Engineer: What surface does this nanobody cover on its target, a SnoaL-like domain protein from Legionella?

The target is: MSNISKIAENLQTIKQHFDYEASHDIDKIITTYTDDVIWEAPARHFKVSGKKQVAAHYRALFATLKDVSAELFTQFATEDYVFDDRLMQFTIITSENIWSAQMGDTIKQRLVHLFEMRDGKISKETAYELWEIVKK

The starting binder is: DVQLQASGGGSVQAGGSLRLSCVASQNLTQFFFLGWYRQVPGSQRERVALIAGGNTKYAGSVEGRFTISRDNAKNSIYLQMNNLKPEDSAVYYCRAAFDKDYWGQGTQVTVSS

Structure prediction before any mutation:
Amino acid sequence: MSNISKIAENLQTIKQHFDYEASHDIDKIITTYTDDVIWEAPARHFKVSGKKQVAAHYRALFATLKDVSAELFTQFATEDYVFDDRLMQFTIITSENIWSAQMGDTIKQRLVHLFEMRDGKISKETAYELWEIVKK
Amino acid sequence: DVQLQASGGGSVQAGGSLRLSCVASQNLTQFFFLGWYRQVPGSQRERVALIAGGNTKYAGSVEGRFTISRDNAKNSIYLQMNNLKPEDSAVYYCRAAFDKDYWGQGTQVTVSS
């Protein structure tokens, strides 16, 4: 497989990954990962590994928010990595949440992902999160 | 499943200090929420301190006196309690949560005047 084909494959996997996230389809999200995936958000000391724990992470995350939208700023790939820089917006639907927001608040979150890729799947996902709370 | 073991409670005179500890059976990095709660007989359990997404929050009655912290290498959550008052007397429970809540068994704190 040529270098261009590997890069295109990685970009297609990441496109599918975000499409599945947008539909909250956890079973399909998990298909984009390797069995030994690591998922982490270092700023909040969060790290899980393996598809089972990553699925639990998405269940817990999707329980806290609704009305998700995204604006992509920059995305590029190599044979081994995909970089993705985007702005997410969503509404908080729980009184307890990782953003320390009130129920009904809107979060604007600048979210930088570094995806490590292996055999066209995500082997590590690192999320760098910076957010602000927009009161309802 | 995850098990939490709370310790460090005891009897102390007003103005004193205690440090509560809570040891988890699994890595703390898998949780969204780590906290300490307290309950007196006949009342609902109240939140004392919370770590959520790298931020800390405190009940107004303990702010400035209590500090929650974590040590991921020891799978431990702590509550440093300074300048204790009789109204701080309660059973203290640690909590770890993301898709489920896990609770410690509680540790008694008794503050005498």

Analyst: It covers a patch of helix, strands and loops. Numbering is sequential along each chain, with no antibody scheme. The binder's F32 rests against the target's F46, H57, A60 and I98, and its F98 against A56, H57 and A60. Binder F33 lies on target E96 and N97, while binder R47 and R95 form salt bridges with E96. Binder T29 meets target H45 and K47. The structures are modelled, so every binding effect is a prediction rather than a measurement.

Engineer: Give me a call on G54I: keep, cut, or indifferent?

Analyst: Indifferent; predicted binding is flat. The CDR2 glycine only grazes target R44, whereas isoleucine packs against A43, R44 and W131. Binder N55 also gains contact with target S100, and binder F98 with target V48. The added contact brings no clear benefit, so the starting design remains the current lead.

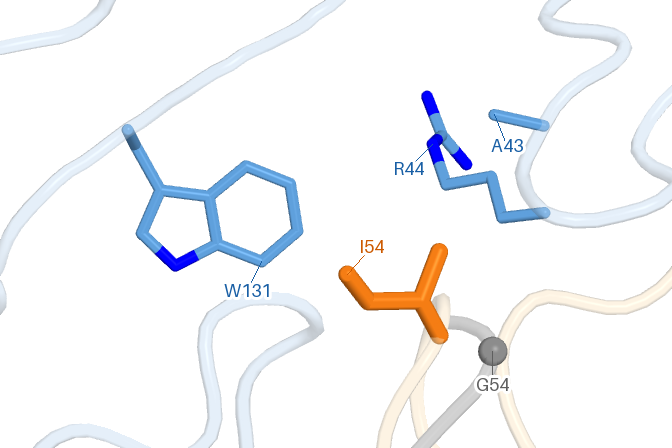
G54I near target A43, R44 and W131, with the old side chain gray, the new one orange and target residues blue. Throughout, dashed lines are the polar contacts of just the one model drawn; a bond that most other predictions lack is treated as absent in the text.

Engineer: Imagine a version differing only by F32E. How would its affinity compare?

Analyst: Higher, by prediction. In CDR1, glutamate keeps phenylalanine's contacts with target F46 and I98, gives up H57 and A60, and forms a salt bridge with R44. Binder F98 also reaches target V48. This partly polar spot may prefer a side chain with a polar tip, though that need not mean a particular charge. This candidate becomes the current lead.

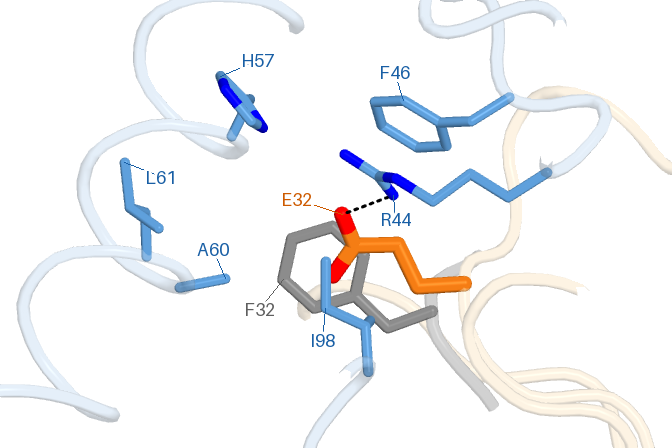
F32E with target R44, F46, H57, A60 and I98.

Engineer: Is binding enhanced by G53Y?

Analyst: No, it is predicted to be greatly diminished. This CDR2 glycine lightly brushes target R44, I98 and W131. Tyrosine packs against A43, R44, E129 and W131 and hydrogen-bonds to E129, including its backbone. Those contacts don't explain the loss; perhaps fitting a side chain here distorts the loop.

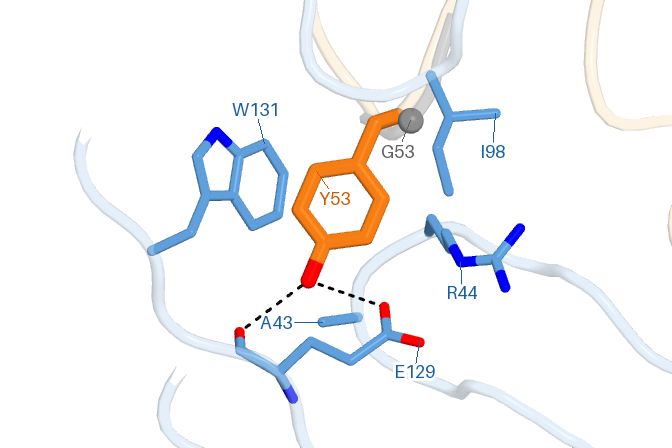
G53Y with target A43, R44, E129 and W131.

Engineer: Does binding survive G53T intact?

Analyst: No, it weakens in the model. Threonine turns glycine's faint contacts with target R44 and I98 into packing and hydrogen-bonds to the I98 backbone. Even this small side chain loses, suggesting that the position needs glycine's compactness or backbone freedom.

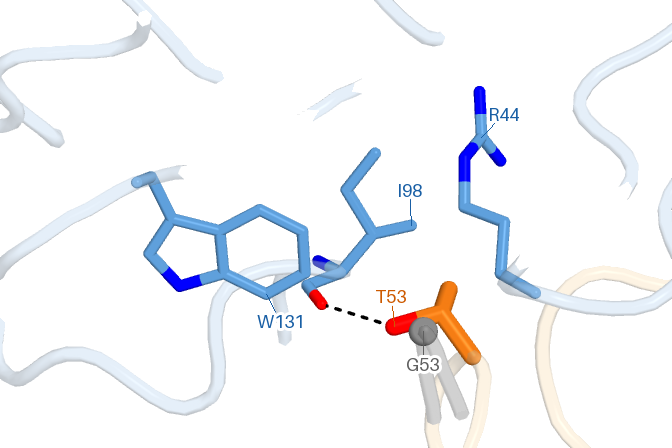
G53T with target R44, I98 and W131.

Engineer: Predict the outcome of F33P on complex formation.

Analyst: It is predicted to be strongly disfavoured. The CDR1 phenylalanine lies across target E96, N97 and I98; with proline, the binder has no reliable placement. Proline removes the aromatic face and constrains the backbone, and either could matter.

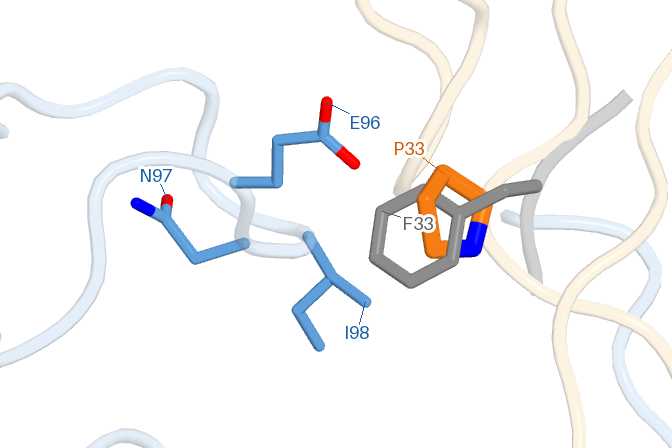
F33P with target E96, N97 and I98.

Engineer: What happens to affinity when G53V is introduced?

Analyst: Predicted affinity falls sharply. Valine presses against target R44, I98 and W131, which glycine only skims, and binder D99 gains a salt bridge with target R59. Again, the added contact may come at the cost of the loop's fit.

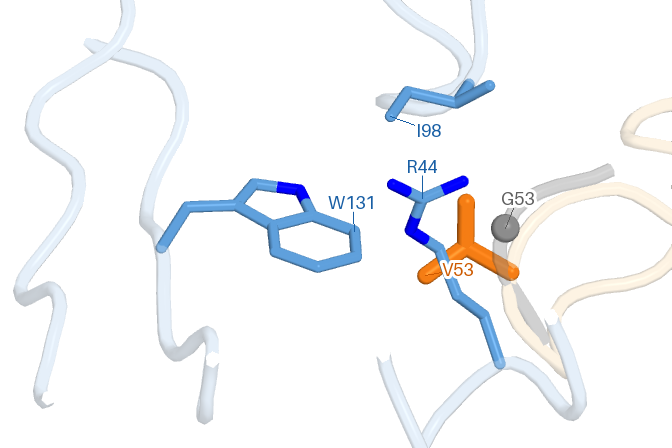
G53V with target R44, I98 and W131.

Engineer: Keep, cut, or indifferent on L50G?

Analyst: Indifferent; computed binding is about level. The CDR2 leucine hardly reaches target E96, and glycine makes no lasting contact. Binder R47 also loses its salt bridge with E96, so neither interaction seems essential. The current lead still carries only F32E.

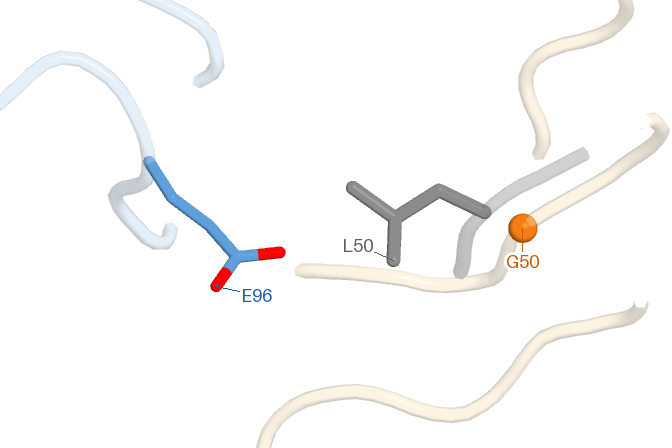
L50G with target E96.

Engineer: How would a version differing from the current lead only by F33L compare?

Analyst: Its expected affinity is lower. Leucine keeps phenylalanine's contact with target E96 but loses N97 and I98. New bonds from binder Y37 to target E96 and binder D99 to target R59 don't compensate. Hydrophobicity alone seems insufficient; the broad ring probably covers this loop better.

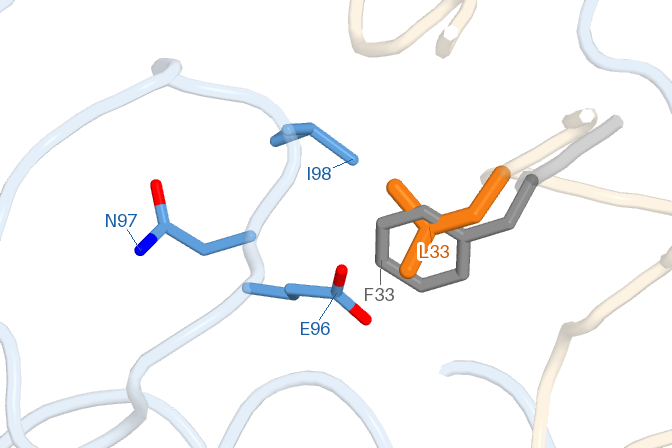
F33L with target E96, N97 and I98.

Engineer: Does F31I enhance binding?

Analyst: No, predicted binding is much diminished. This CDR1 phenylalanine makes only glancing contact with target F46, yet with isoleucine the complex cannot be modelled with confidence. So little contact doesn't account for that; the ring may support the binder's own loop.

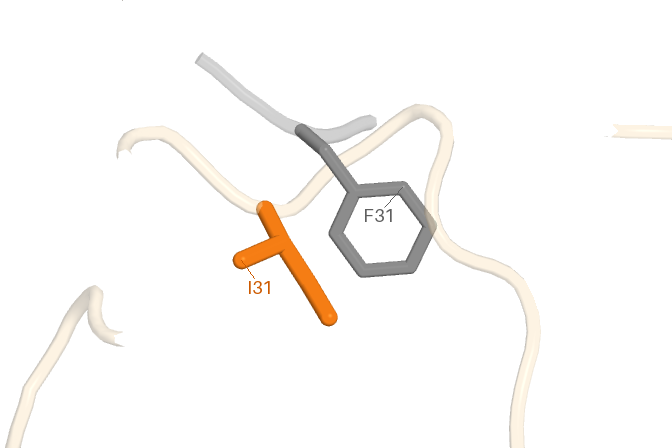
F31I, with no target residue close enough to be drawn.

Engineer: Does binding come through G53Q intact?

Analyst: No, it is predicted to weaken. Where glycine only brushes the surface, glutamine packs against target R44 and I98 and hydrogen-bonds to E129. Binder D99 also pairs with target R59. Apparently a flexible, polar side chain cannot stand in for glycine either.

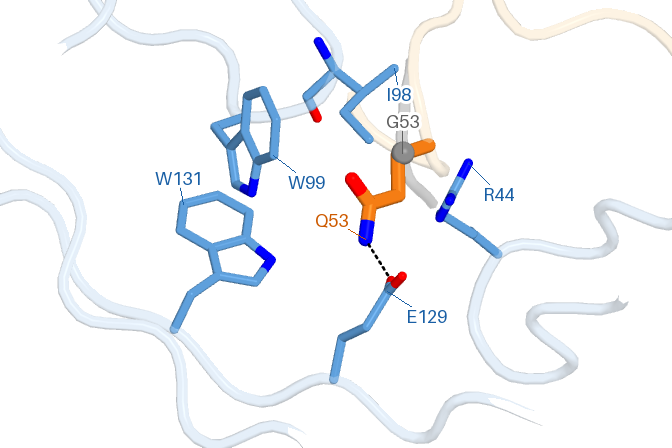
G53Q with target R44, I98, E129 and W131.

Engineer: What do you predict for complex formation with E32Y?

Analyst: It should be essentially unaffected. Tyrosine loses the salt bridge with target R44, keeps F46 and I98, adds A60, and hydrogen-bonds to H57, including its backbone. That looks like an even exchange of polar partners. The current lead keeps glutamate.

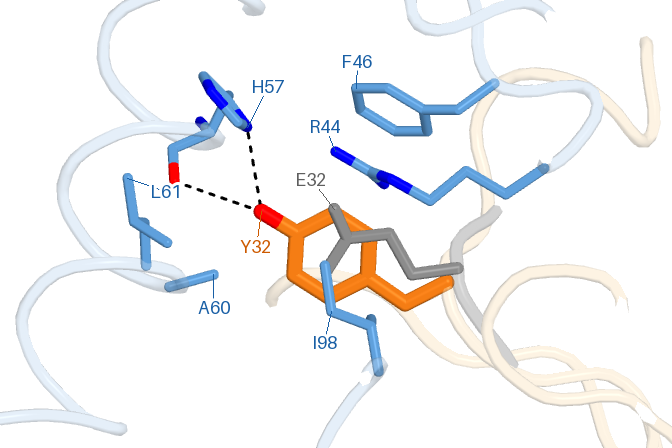
E32Y with target R44, F46, H57, A60 and I98.

Engineer: What happens to affinity with F33N?

Analyst: Modelled affinity falls steeply. Phenylalanine's packing on target E96, N97 and I98 disappears, and asparagine holds no stable contact. Although the target loop is partly polar, it seems to need a large, flat partner here.

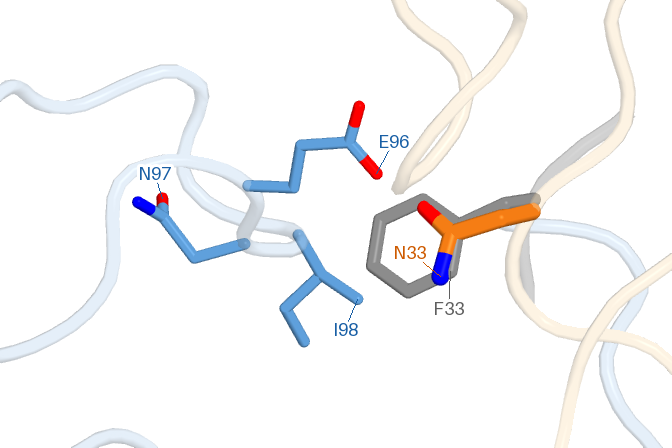
F33N with target E96, N97 and I98.

Engineer: Your call on N55R?

Analyst: Keep; predicted binding improves. The CDR2 asparagine only skims target S100 and W131, while arginine packs against W131. Its length and positively charged tip plausibly suit tryptophan's electron-rich ring. The current lead now carries F32E and N55R.

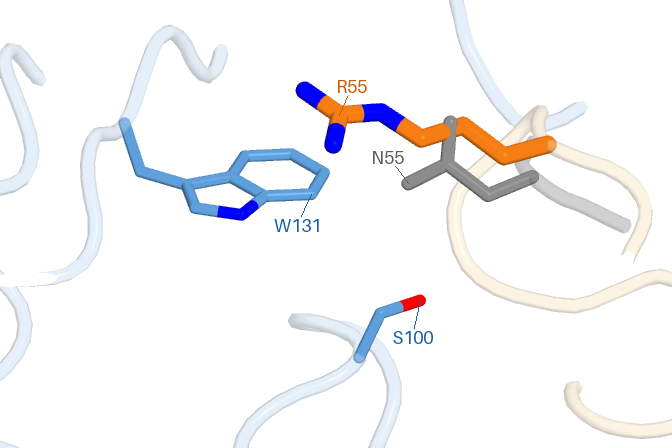
N55R with target S100 and W131.

Engineer: Imagine that design with G53E. How would its affinity compare?

Analyst: Far lower, as predicted. Glutamate replaces glycine's light touch with packing on target I98 and W131 and a hydrogen bond to S100, which binder K57 also bonds. But binder T29, R47 and R55 lose their respective contacts with target H45, E96 and W131. Such scattered losses suggest that the binder shifts to accommodate the side chain.

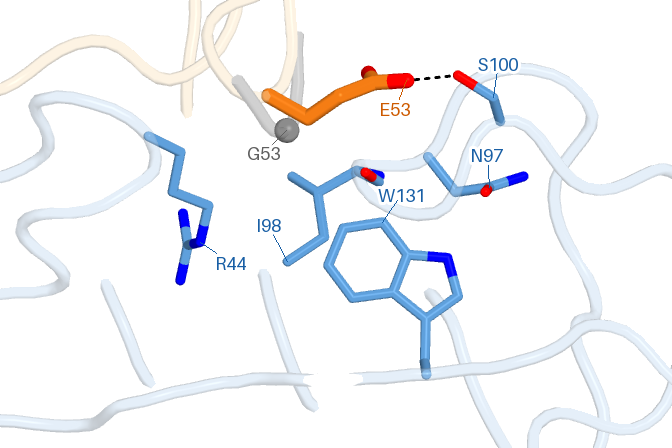
G53E with target R44, I98, S100 and W131.

Engineer: Is binding enhanced by F98L?

Analyst: Yes, in the prediction it is. In CDR3, leucine retains phenylalanine's packing on target F46, A56 and H57, and trades V48 for A60. Binder Q30 gains a hydrogen bond to target Q53, while binder R70 leaves target H45. The smaller hydrophobic side chain may sit more snugly against the helix. This mutation joins the current lead.

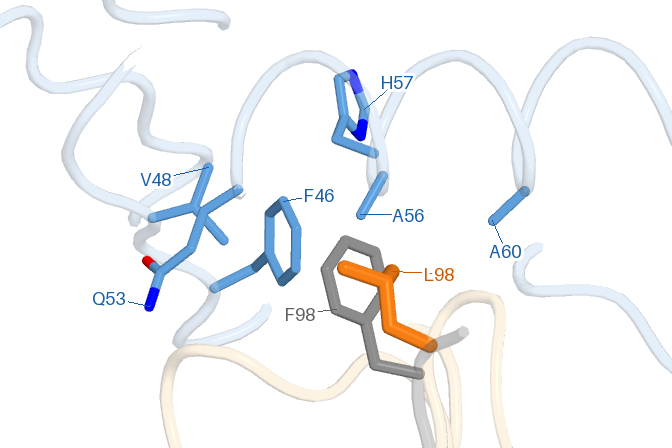
F98L with target F46, V48, A56, H57 and A60.

Engineer: Does binding survive E32R intact?

Analyst: Yes, predicted binding is roughly unchanged. The salt bridge gives way to two positive charges side by side, binder R32 and target R44. Arginine keeps target I98 and swaps F46 for A60, while binder R55 loses target W131. The contacts don't explain this tolerance, but it argues against crediting the salt bridge alone for the earlier gain. Glutamate stays.

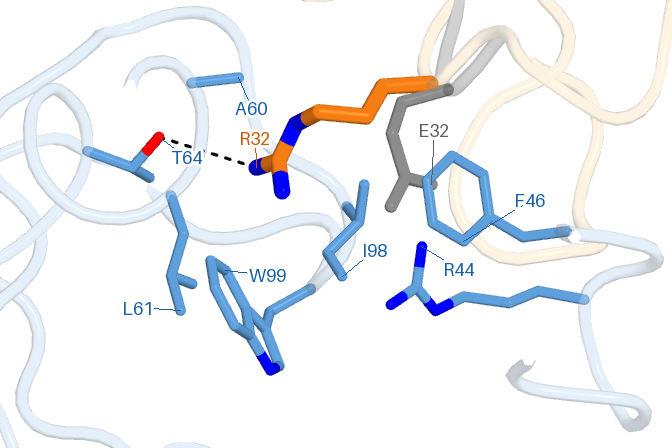
E32R with target R44, F46, A60 and I98.

Engineer: Which design is best overall?

Analyst: The one combining F32E, N55R and F98L. It is predicted to bind far better than the start, and its interface is modelled with confidence.

Its sequence is: DVQLQASGGGSVQAGGSLRLSCVASQNLTQFEFLGWYRQVPGSQRERVALIAGGRTKYAGSVEGRFTISRDNAKNSIYLQMNNLKPEDSAVYYCRAALDKDYWGQGTQVTVSS

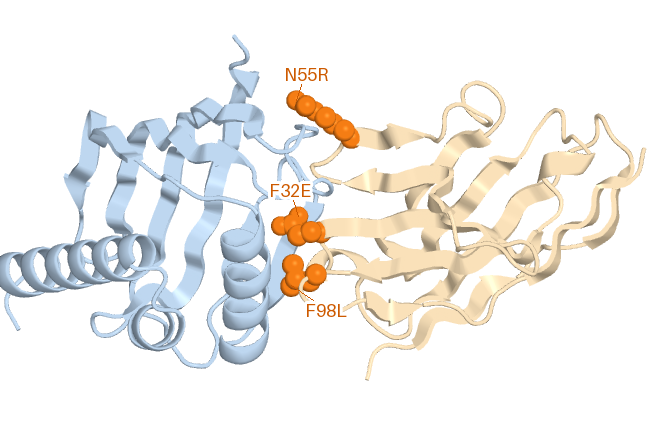
The whole final complex, target pale blue and binder pale orange, with the side chains of F32E, N55R and F98L as orange spheres.

Engineer: What does this target want from a binder?

Analyst: The predictions favor an aromatic ring at binder position 33 against target E96, N97 and I98, leucine at 98 against target F46 and the helix, and arginine at 55 against target W131. Binder position 32 accepts glutamate, tyrosine or arginine, all polar at the tip and all touching target I98.

Around these, binder T29 and Q30 form backbone hydrogen bonds with target K47, binder R47 and R95 pair with target E96, and binder D99 pairs with target R59. The mutations at binder positions 50 and 54 make little predicted difference.

The predictions also favor leaving the binder's F31, F33 and G53 alone. Avoid replacing a residue just because it makes little contact: all the side chains tried at position 53 add contacts, and all lower predicted binding.